# Designing a minibinder for very short patch repair endonuclease

The target is very short patch repair endonuclease from Pseudomonadota.

Target sequence: MDVVSKEVRSRMMAGIRGSDTLPEMKVRRLLHRHGFRYRLHSRELPGRPDVVLPRYRVCIFIHGCFWHRHPGCRYTTTPSTREDFWRLKFEQNVKRDLRNRNELLQLGWRVIELWECGTRRPETDMHWLLETIPDCNQKFVAWPEFSHTTPS

Starting binder: MTKQEAKEYVKKLQKKNATISIEEFLELVKIGGNPLMIEMVKDHVEYQGVTSVELKRVEDYDDVVTLVFLDKDGKVKDKKFLGIYSIFNV

Structure prediction before any mutation:
Amino acid sequence: MDVVSKEVRSRMMAGIRGSDTLPEMKVRRLLHRHGFRYRLHSRELPGRPDVVLPRYRVCIFIHGCFWHRHPGCRYTTTPSTREDFWRLKFEQNVKRDLRNRNELLQLGWRVIELWECGTRRPETDMHWLLETIPDCNQKFVAWPEFSHTTPS
Amino acid sequence: MTKQEAKEYVKKLQKKNATISIEEFLELVKIGGNPLMIEMVKDHVEYQGVTSVELKRVEDYDDVVTLVFLDKDGKVKDKKFLGIYSIFNV
């Protein structure tokens, strides 16, 4: 009993460590800490966005770089076997992402696409979200734009 | 086992540089329901004779893993550097 209690307490204290949490949890914690109300895993909207903020009409997608083909990213390698087969699968993902984005924009939603690799940066690198979500003039943003671009 | 529990289990395995059978790994991937990852794992079995995978720790990142695919003789057939998120989500 005390061992479990100590482990839970230790994890809570360690929650401020950099780079050790899953991407979806990092995003959720940032939004929660700053007072944003959101819904998770909408099945009613095109593409089933990972996070929905109805007050702002914002949808957030968290894209795994490998499957969704983040341009210039070290995670977007191509398998050496069955290359044509996998290139087609990746192209289908990219086309579906674009279709979902455009459909959401046409429905009056704003779309934010977060690449998995960006969530490994310090949390302060995601603080632009806090300004972007309330800014109704920003209809679409994907971040980071390229992994070879290293903001400081 | 839930999808979140499977993600945490993979984190534990990579911290130890654990090697598990390809069958056990495939069962973990199936919990996530990522059909592309399932097919990629099956390709390694079918086309490269893979029987096990080592989940290697990536220094400074506990949400990333290097998957080292091994045949029956322990020979490396492929390596994939992936976020754990991408193992379980398209």

All structures and binding outcomes here are computed predictions, not measurements.

## S to E at position 86

Q: True or false: S to E at position 86 would outperform the starting binder.

A: True, it is predicted to bind better, and it becomes the current lead. In the binder's fourth helix, serine hydrogen-bonds to target E116. Glutamate instead bonds to the target backbone at C65, F66 and W67. Backbone NH groups suit a carboxylate, which may outweigh the like charge of nearby E116.

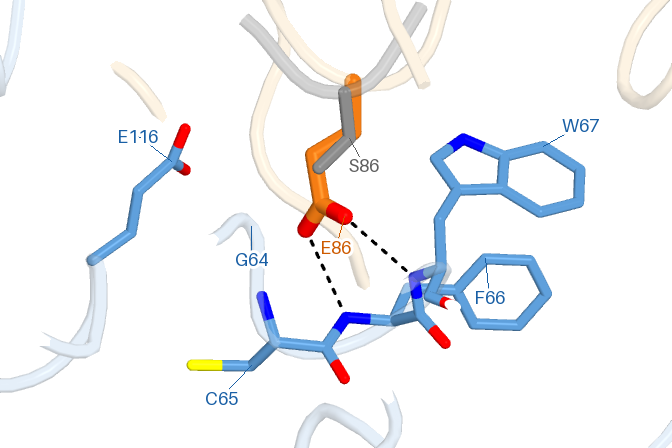
S to E at position 86, with the old side chain gray, the new one orange, and target G64, C65, F66, W67 and E116 blue. Throughout, dashed lines are the polar contacts of just the one model drawn; the text goes by what most predictions agree on, which may be fewer bonds.

## E to D at position 39

Q: I only have budget for improvements. Does E to D at position 39 qualify?

A: It doesn't; predicted binding goes down. From the binder's third helix, glutamate forms a salt bridge with target R82 and lies against F85 and W86. Aspartate keeps the charge but touches only W86, so it is probably too short.

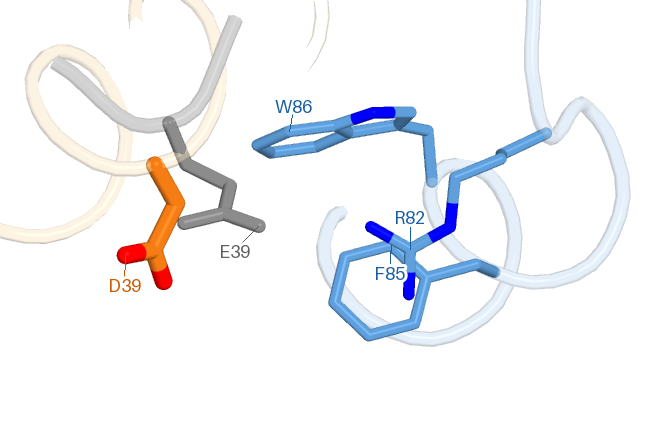
E to D at position 39, with target R82, F85 and W86.

## M to L at position 37 and F to M at position 81

Q: What's the likely effect of M to L at position 37 plus F to M at position 81?

A: Likely a large loss in binding. Binder M37 rests against target W67, while F81, on the binder's fourth strand, meets target R74 and Y75. The candidate has no reliable modelled complex, and neither edit can be singled out.

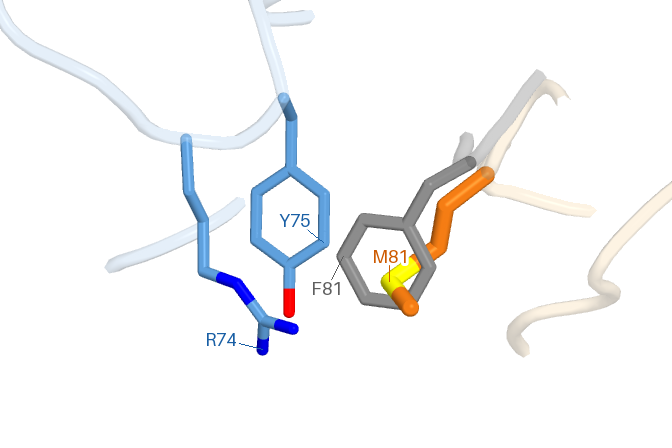
F to M at position 81, with target R74 and Y75.

## L to F at position 82

Q: Tell me plainly: does L to F at position 82 help or harm?

A: It harms predicted binding severely. This fourth-strand leucine nestles against target F66. A rigid ring may not fit there, though the candidate's placement is too uncertain to tell.

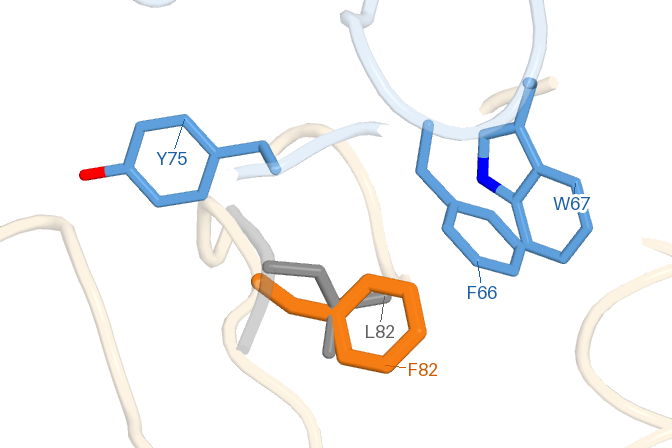
L to F at position 82, with target F66, W67 and Y75.

## F to V at position 81 and V to A at position 90

Q: True or false: F to V at position 81 with V to A at position 90 would beat the current lead.

A: False, they are predicted to roughly tie, so neither edit is kept. Binder V81 retains target Y75 but leaves R74, which pairs with binder E59. At the binder's tail, alanine only grazes target W67.

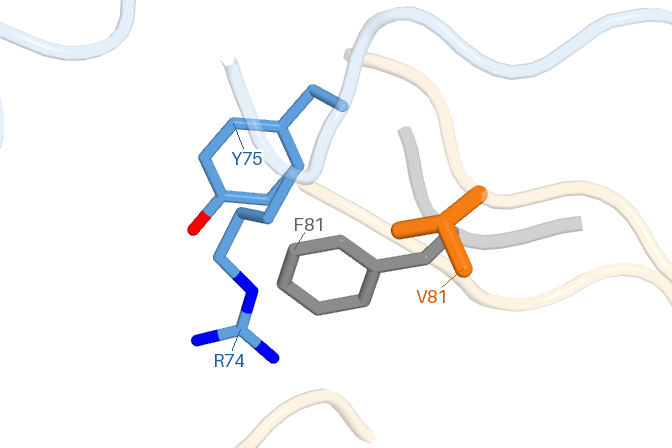
F to V at position 81, with target R74 and Y75.

## V to A at position 90

Q: I can only pay for better binding. Does V to A at position 90 qualify alone?

A: It doesn't; computed binding falls. Valine gives target W67 a hydrophobic partner, whereas alanine hardly reaches it. This suggests that valine at binder position 81 offsets a loss in the previous candidate.

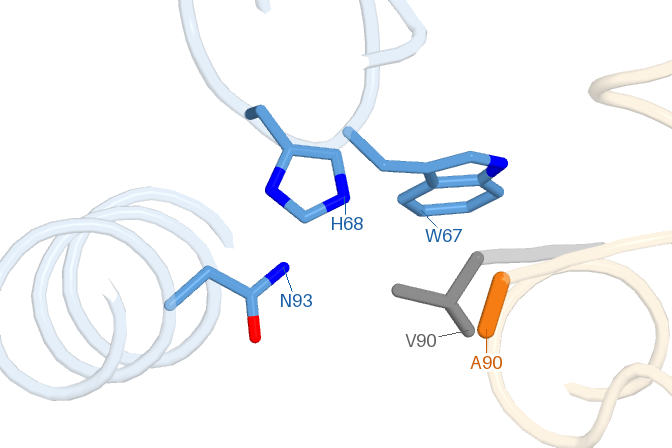
V to A at position 90, with target W67, H68 and N93.

## D to E at position 63

Q: What should we expect from D to E at position 63?

A: Expect a large loss in binding. This binder loop aspartate makes a salt bridge with target R120, while the longer glutamate lies against target L22 instead. The pairing apparently depends on geometry as well as charge.

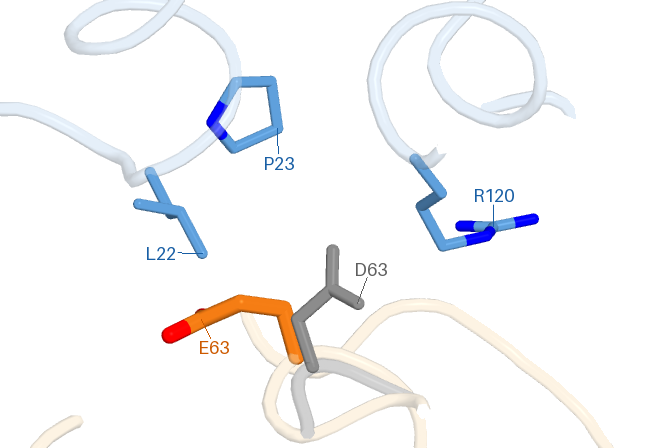
D to E at position 63, with target L22, P23 and R120.

## N to K at position 34

Q: Plainly, does N to K at position 34 help or harm?

A: It harms predicted binding greatly. The binder's loop asparagine only brushes target W67, and the candidate cannot be placed with confidence, so the contacts don't explain the loss.

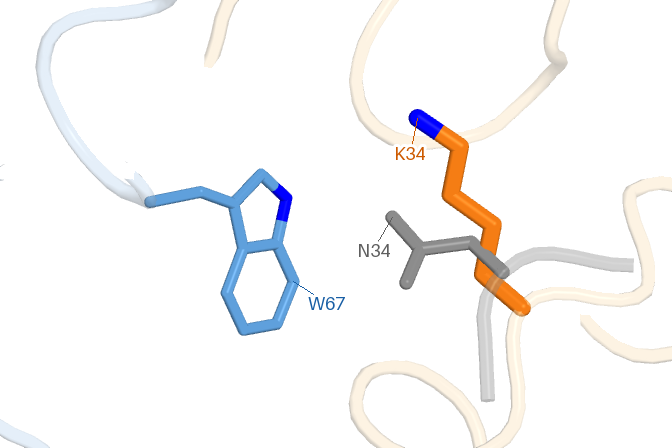
N to K at position 34, with target W67.

## D to Q at position 43

Q: True or false: D to Q at position 43 would outperform the current lead.

A: False, the prediction is about level, and the current lead stays. This third-helix aspartate forms a salt bridge with target R82 and a hydrogen bond with W86. Glutamine gives up the bridge but keeps the bond and adds packing against target F85 and W86, plausibly an even trade.

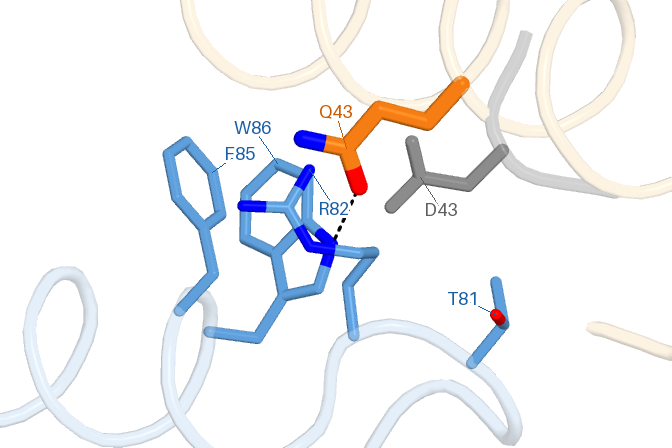
D to Q at position 43, with target T81, R82, F85 and W86.

## F to N at position 81

Q: My budget covers only gains. Does F to N at position 81 qualify?

A: It qualifies; predicted binding goes up, making this the current lead. Like valine earlier, asparagine stays against target Y75 and releases R74, which forms a salt bridge with binder E59. Removing the ring may make room for that pairing. Binder D63 also gains contact with target L22 and P23.

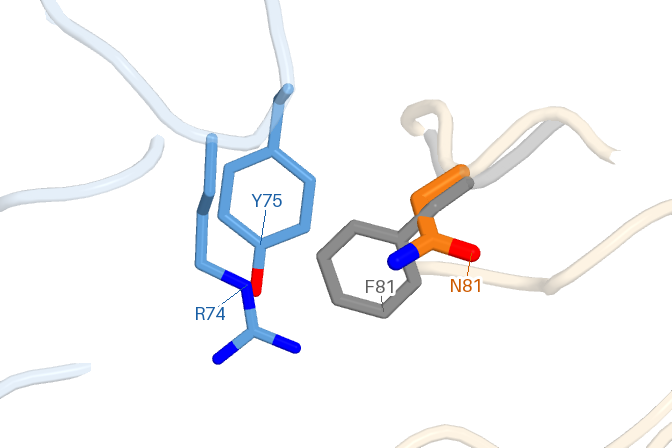
F to N at position 81, with target R74 and Y75.

## D to F at position 43

Q: What's the likely effect of D to F at position 43?

A: Likely a steep loss in binding. No dependable complex emerges, but phenylalanine can supply neither aspartate's salt bridge to target R82 nor its hydrogen bond to W86, which may be why.

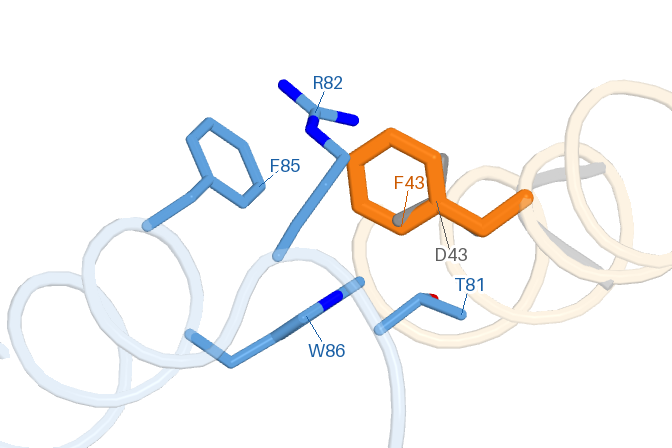
D to F at position 43, laid onto the earlier design's pose, with target T81, R82, F85 and W86.

## Y to E at position 47

Q: Tell me straight: does Y to E at position 47 help or harm?

A: Neither, really, in the prediction, so tyrosine stays. Both side chains lean on target T81 and R82 from the binder's third helix. The ring seems dispensable, and glutamate gains no salt bridge despite the neighbouring arginine.

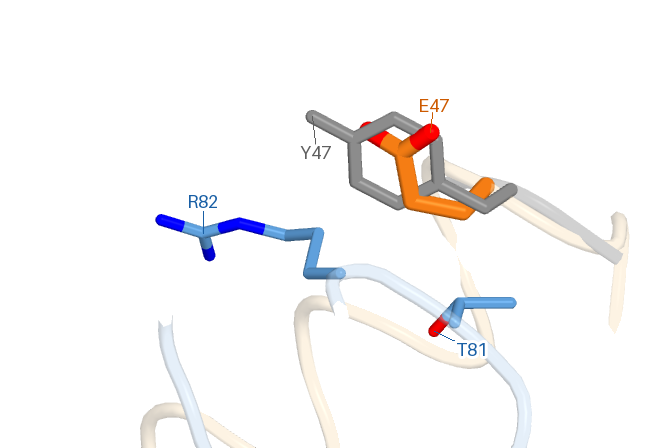
Y to E at position 47, with target T81 and R82.

## E to S at position 39

Q: True or false: E to S at position 39 would beat the current lead.

A: False, it is predicted to bind far worse. Serine keeps target W86 but loses F85 and the salt bridge to R82. Aspartate loses the same contacts, so reach again looks important.

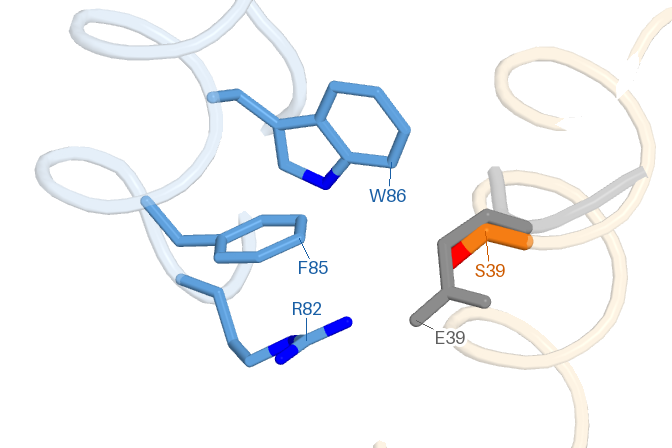
E to S at position 39, with target R82, F85 and W86.

## D to W at position 43

Q: I can fund only improvements. Does D to W at position 43 qualify?

A: It doesn't; predicted binding drops sharply. The candidate's position on the target is unresolved. As with phenylalanine, a bulky ring probably suits this spot beside target R82 and W86 less than a smaller hydrogen-bond acceptor does.

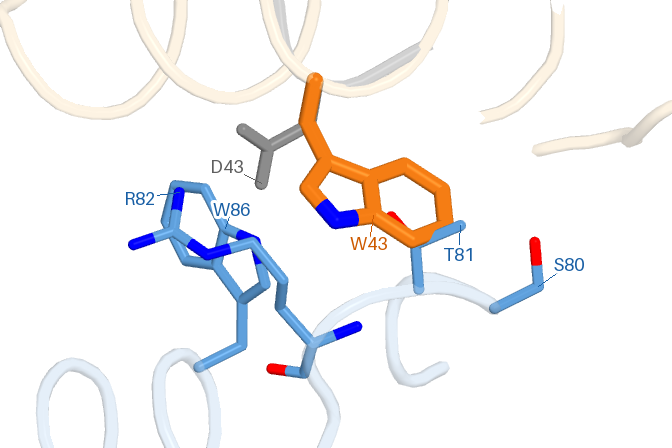
D to W at position 43, laid onto the earlier design's pose, with target S80, T81, R82 and W86.

## L to V at position 36

Q: What is L to V at position 36 likely to do?

A: It is expected to weaken binding greatly. This third-helix leucine sits against target W67, W86 and K89. Valine is shorter and less comfortable in helices, though without a trustworthy complex either explanation is tentative.

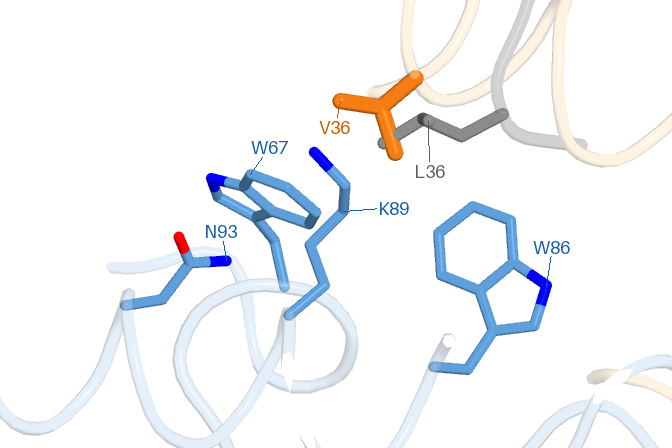
L to V at position 36, with target W67, W86, K89 and N93.

## E to F at position 86

Q: In plain terms, does E to F at position 86 help or harm?

A: It harms modelled binding badly. Phenylalanine touches target P23, H63, G64, W67 and E116, and its main chain still bonds to W67. Glutamate's side-chain bonds to the target backbone vanish, however, as does the bridge from binder E59 to target R74. Packing seems a poor substitute.

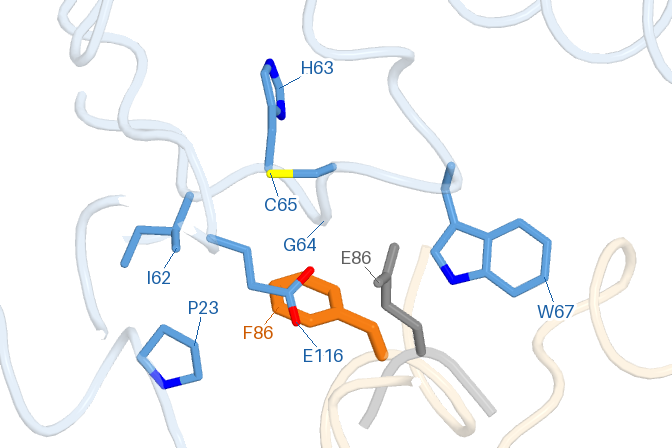
E to F at position 86, with target residues including P23, H63, G64, W67 and E116.

## H to V at position 44 and K to V at position 80

Q: True or false: H to V at position 44 with K to V at position 80 would outperform the current lead.

A: True, predicted binding improves, and both edits are kept. In the binder's third helix, H44 has no steady target contact, and valine only skims target T81. On the fourth strand, V80 keeps lysine's contacts with target F66 and P79 but loses its hydrogen bond to the T78 backbone.

Elsewhere, binder M40 regains target W67, binder D78 meets target P79, and binder Q48 shifts its hydrogen bond from target S80 to T81. Binder E39 loses its bridge to target R82. The overall fit may be better, but neither edit can take sole credit.

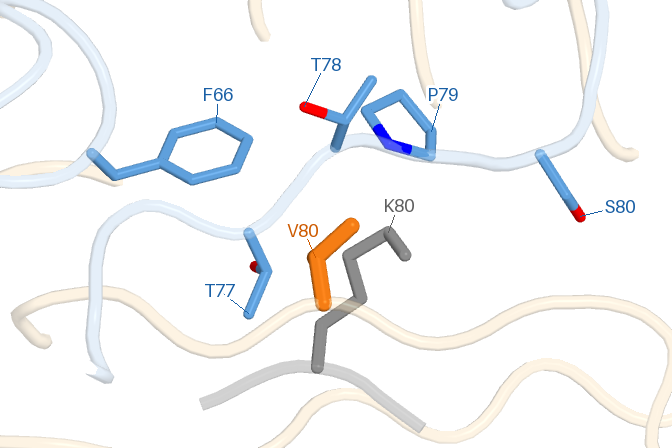
K to V at position 80, with target F66, T77, T78, P79 and S80.

## The final design

The best design is predicted to bind far better than the start, with a confidently modelled interface. It carries S to E at position 86, F to N at position 81, H to V at position 44 and K to V at position 80.

Final binder: MTKQEAKEYVKKLQKKNATISIEEFLELVKIGGNPLMIEMVKDVVEYQGVTSVELKRVEDYDDVVTLVFLDKDGKVKDKVNLGIYEIFNV

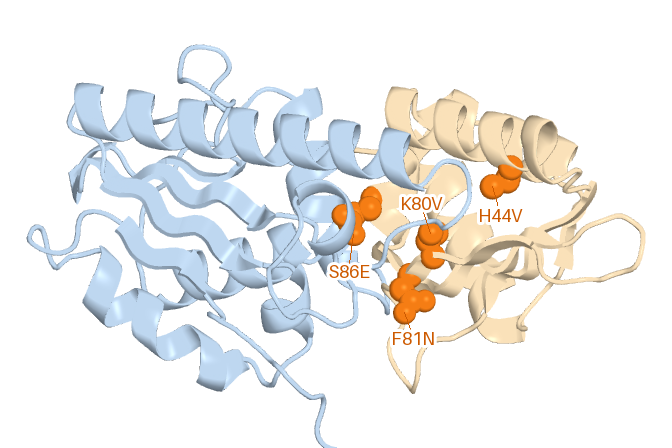
The whole final complex, with the target pale blue, the binder pale orange, and side chains that differ from the start as orange spheres.

## What this target wants

The predictions favor hydrophobic side chains over target F66, W67, P79 and W86, supplied by binder L36, M37, M40, V80, L82 and V90. Size appears to matter, so avoid trimming positions 36 and 90 or putting phenylalanine at 82.

Around that patch, they favor well-placed polar groups on the binder: glutamate at 86 for the target backbone, aspartate at 63 for target R120, and aspartate or glutamine at 43 for target W86. Binder position 39 prefers glutamate, perhaps for its reach to target F85, since the final design lacks its salt bridge. Asparagine at 81 seems to leave target R74 free for binder E59, while binder position 47 accepts tyrosine or glutamate.

The predictions argue against aromatic rings at binder positions 43 and 86, lysine at 34, and shortening 39 or lengthening 63, even when the charge stays the same.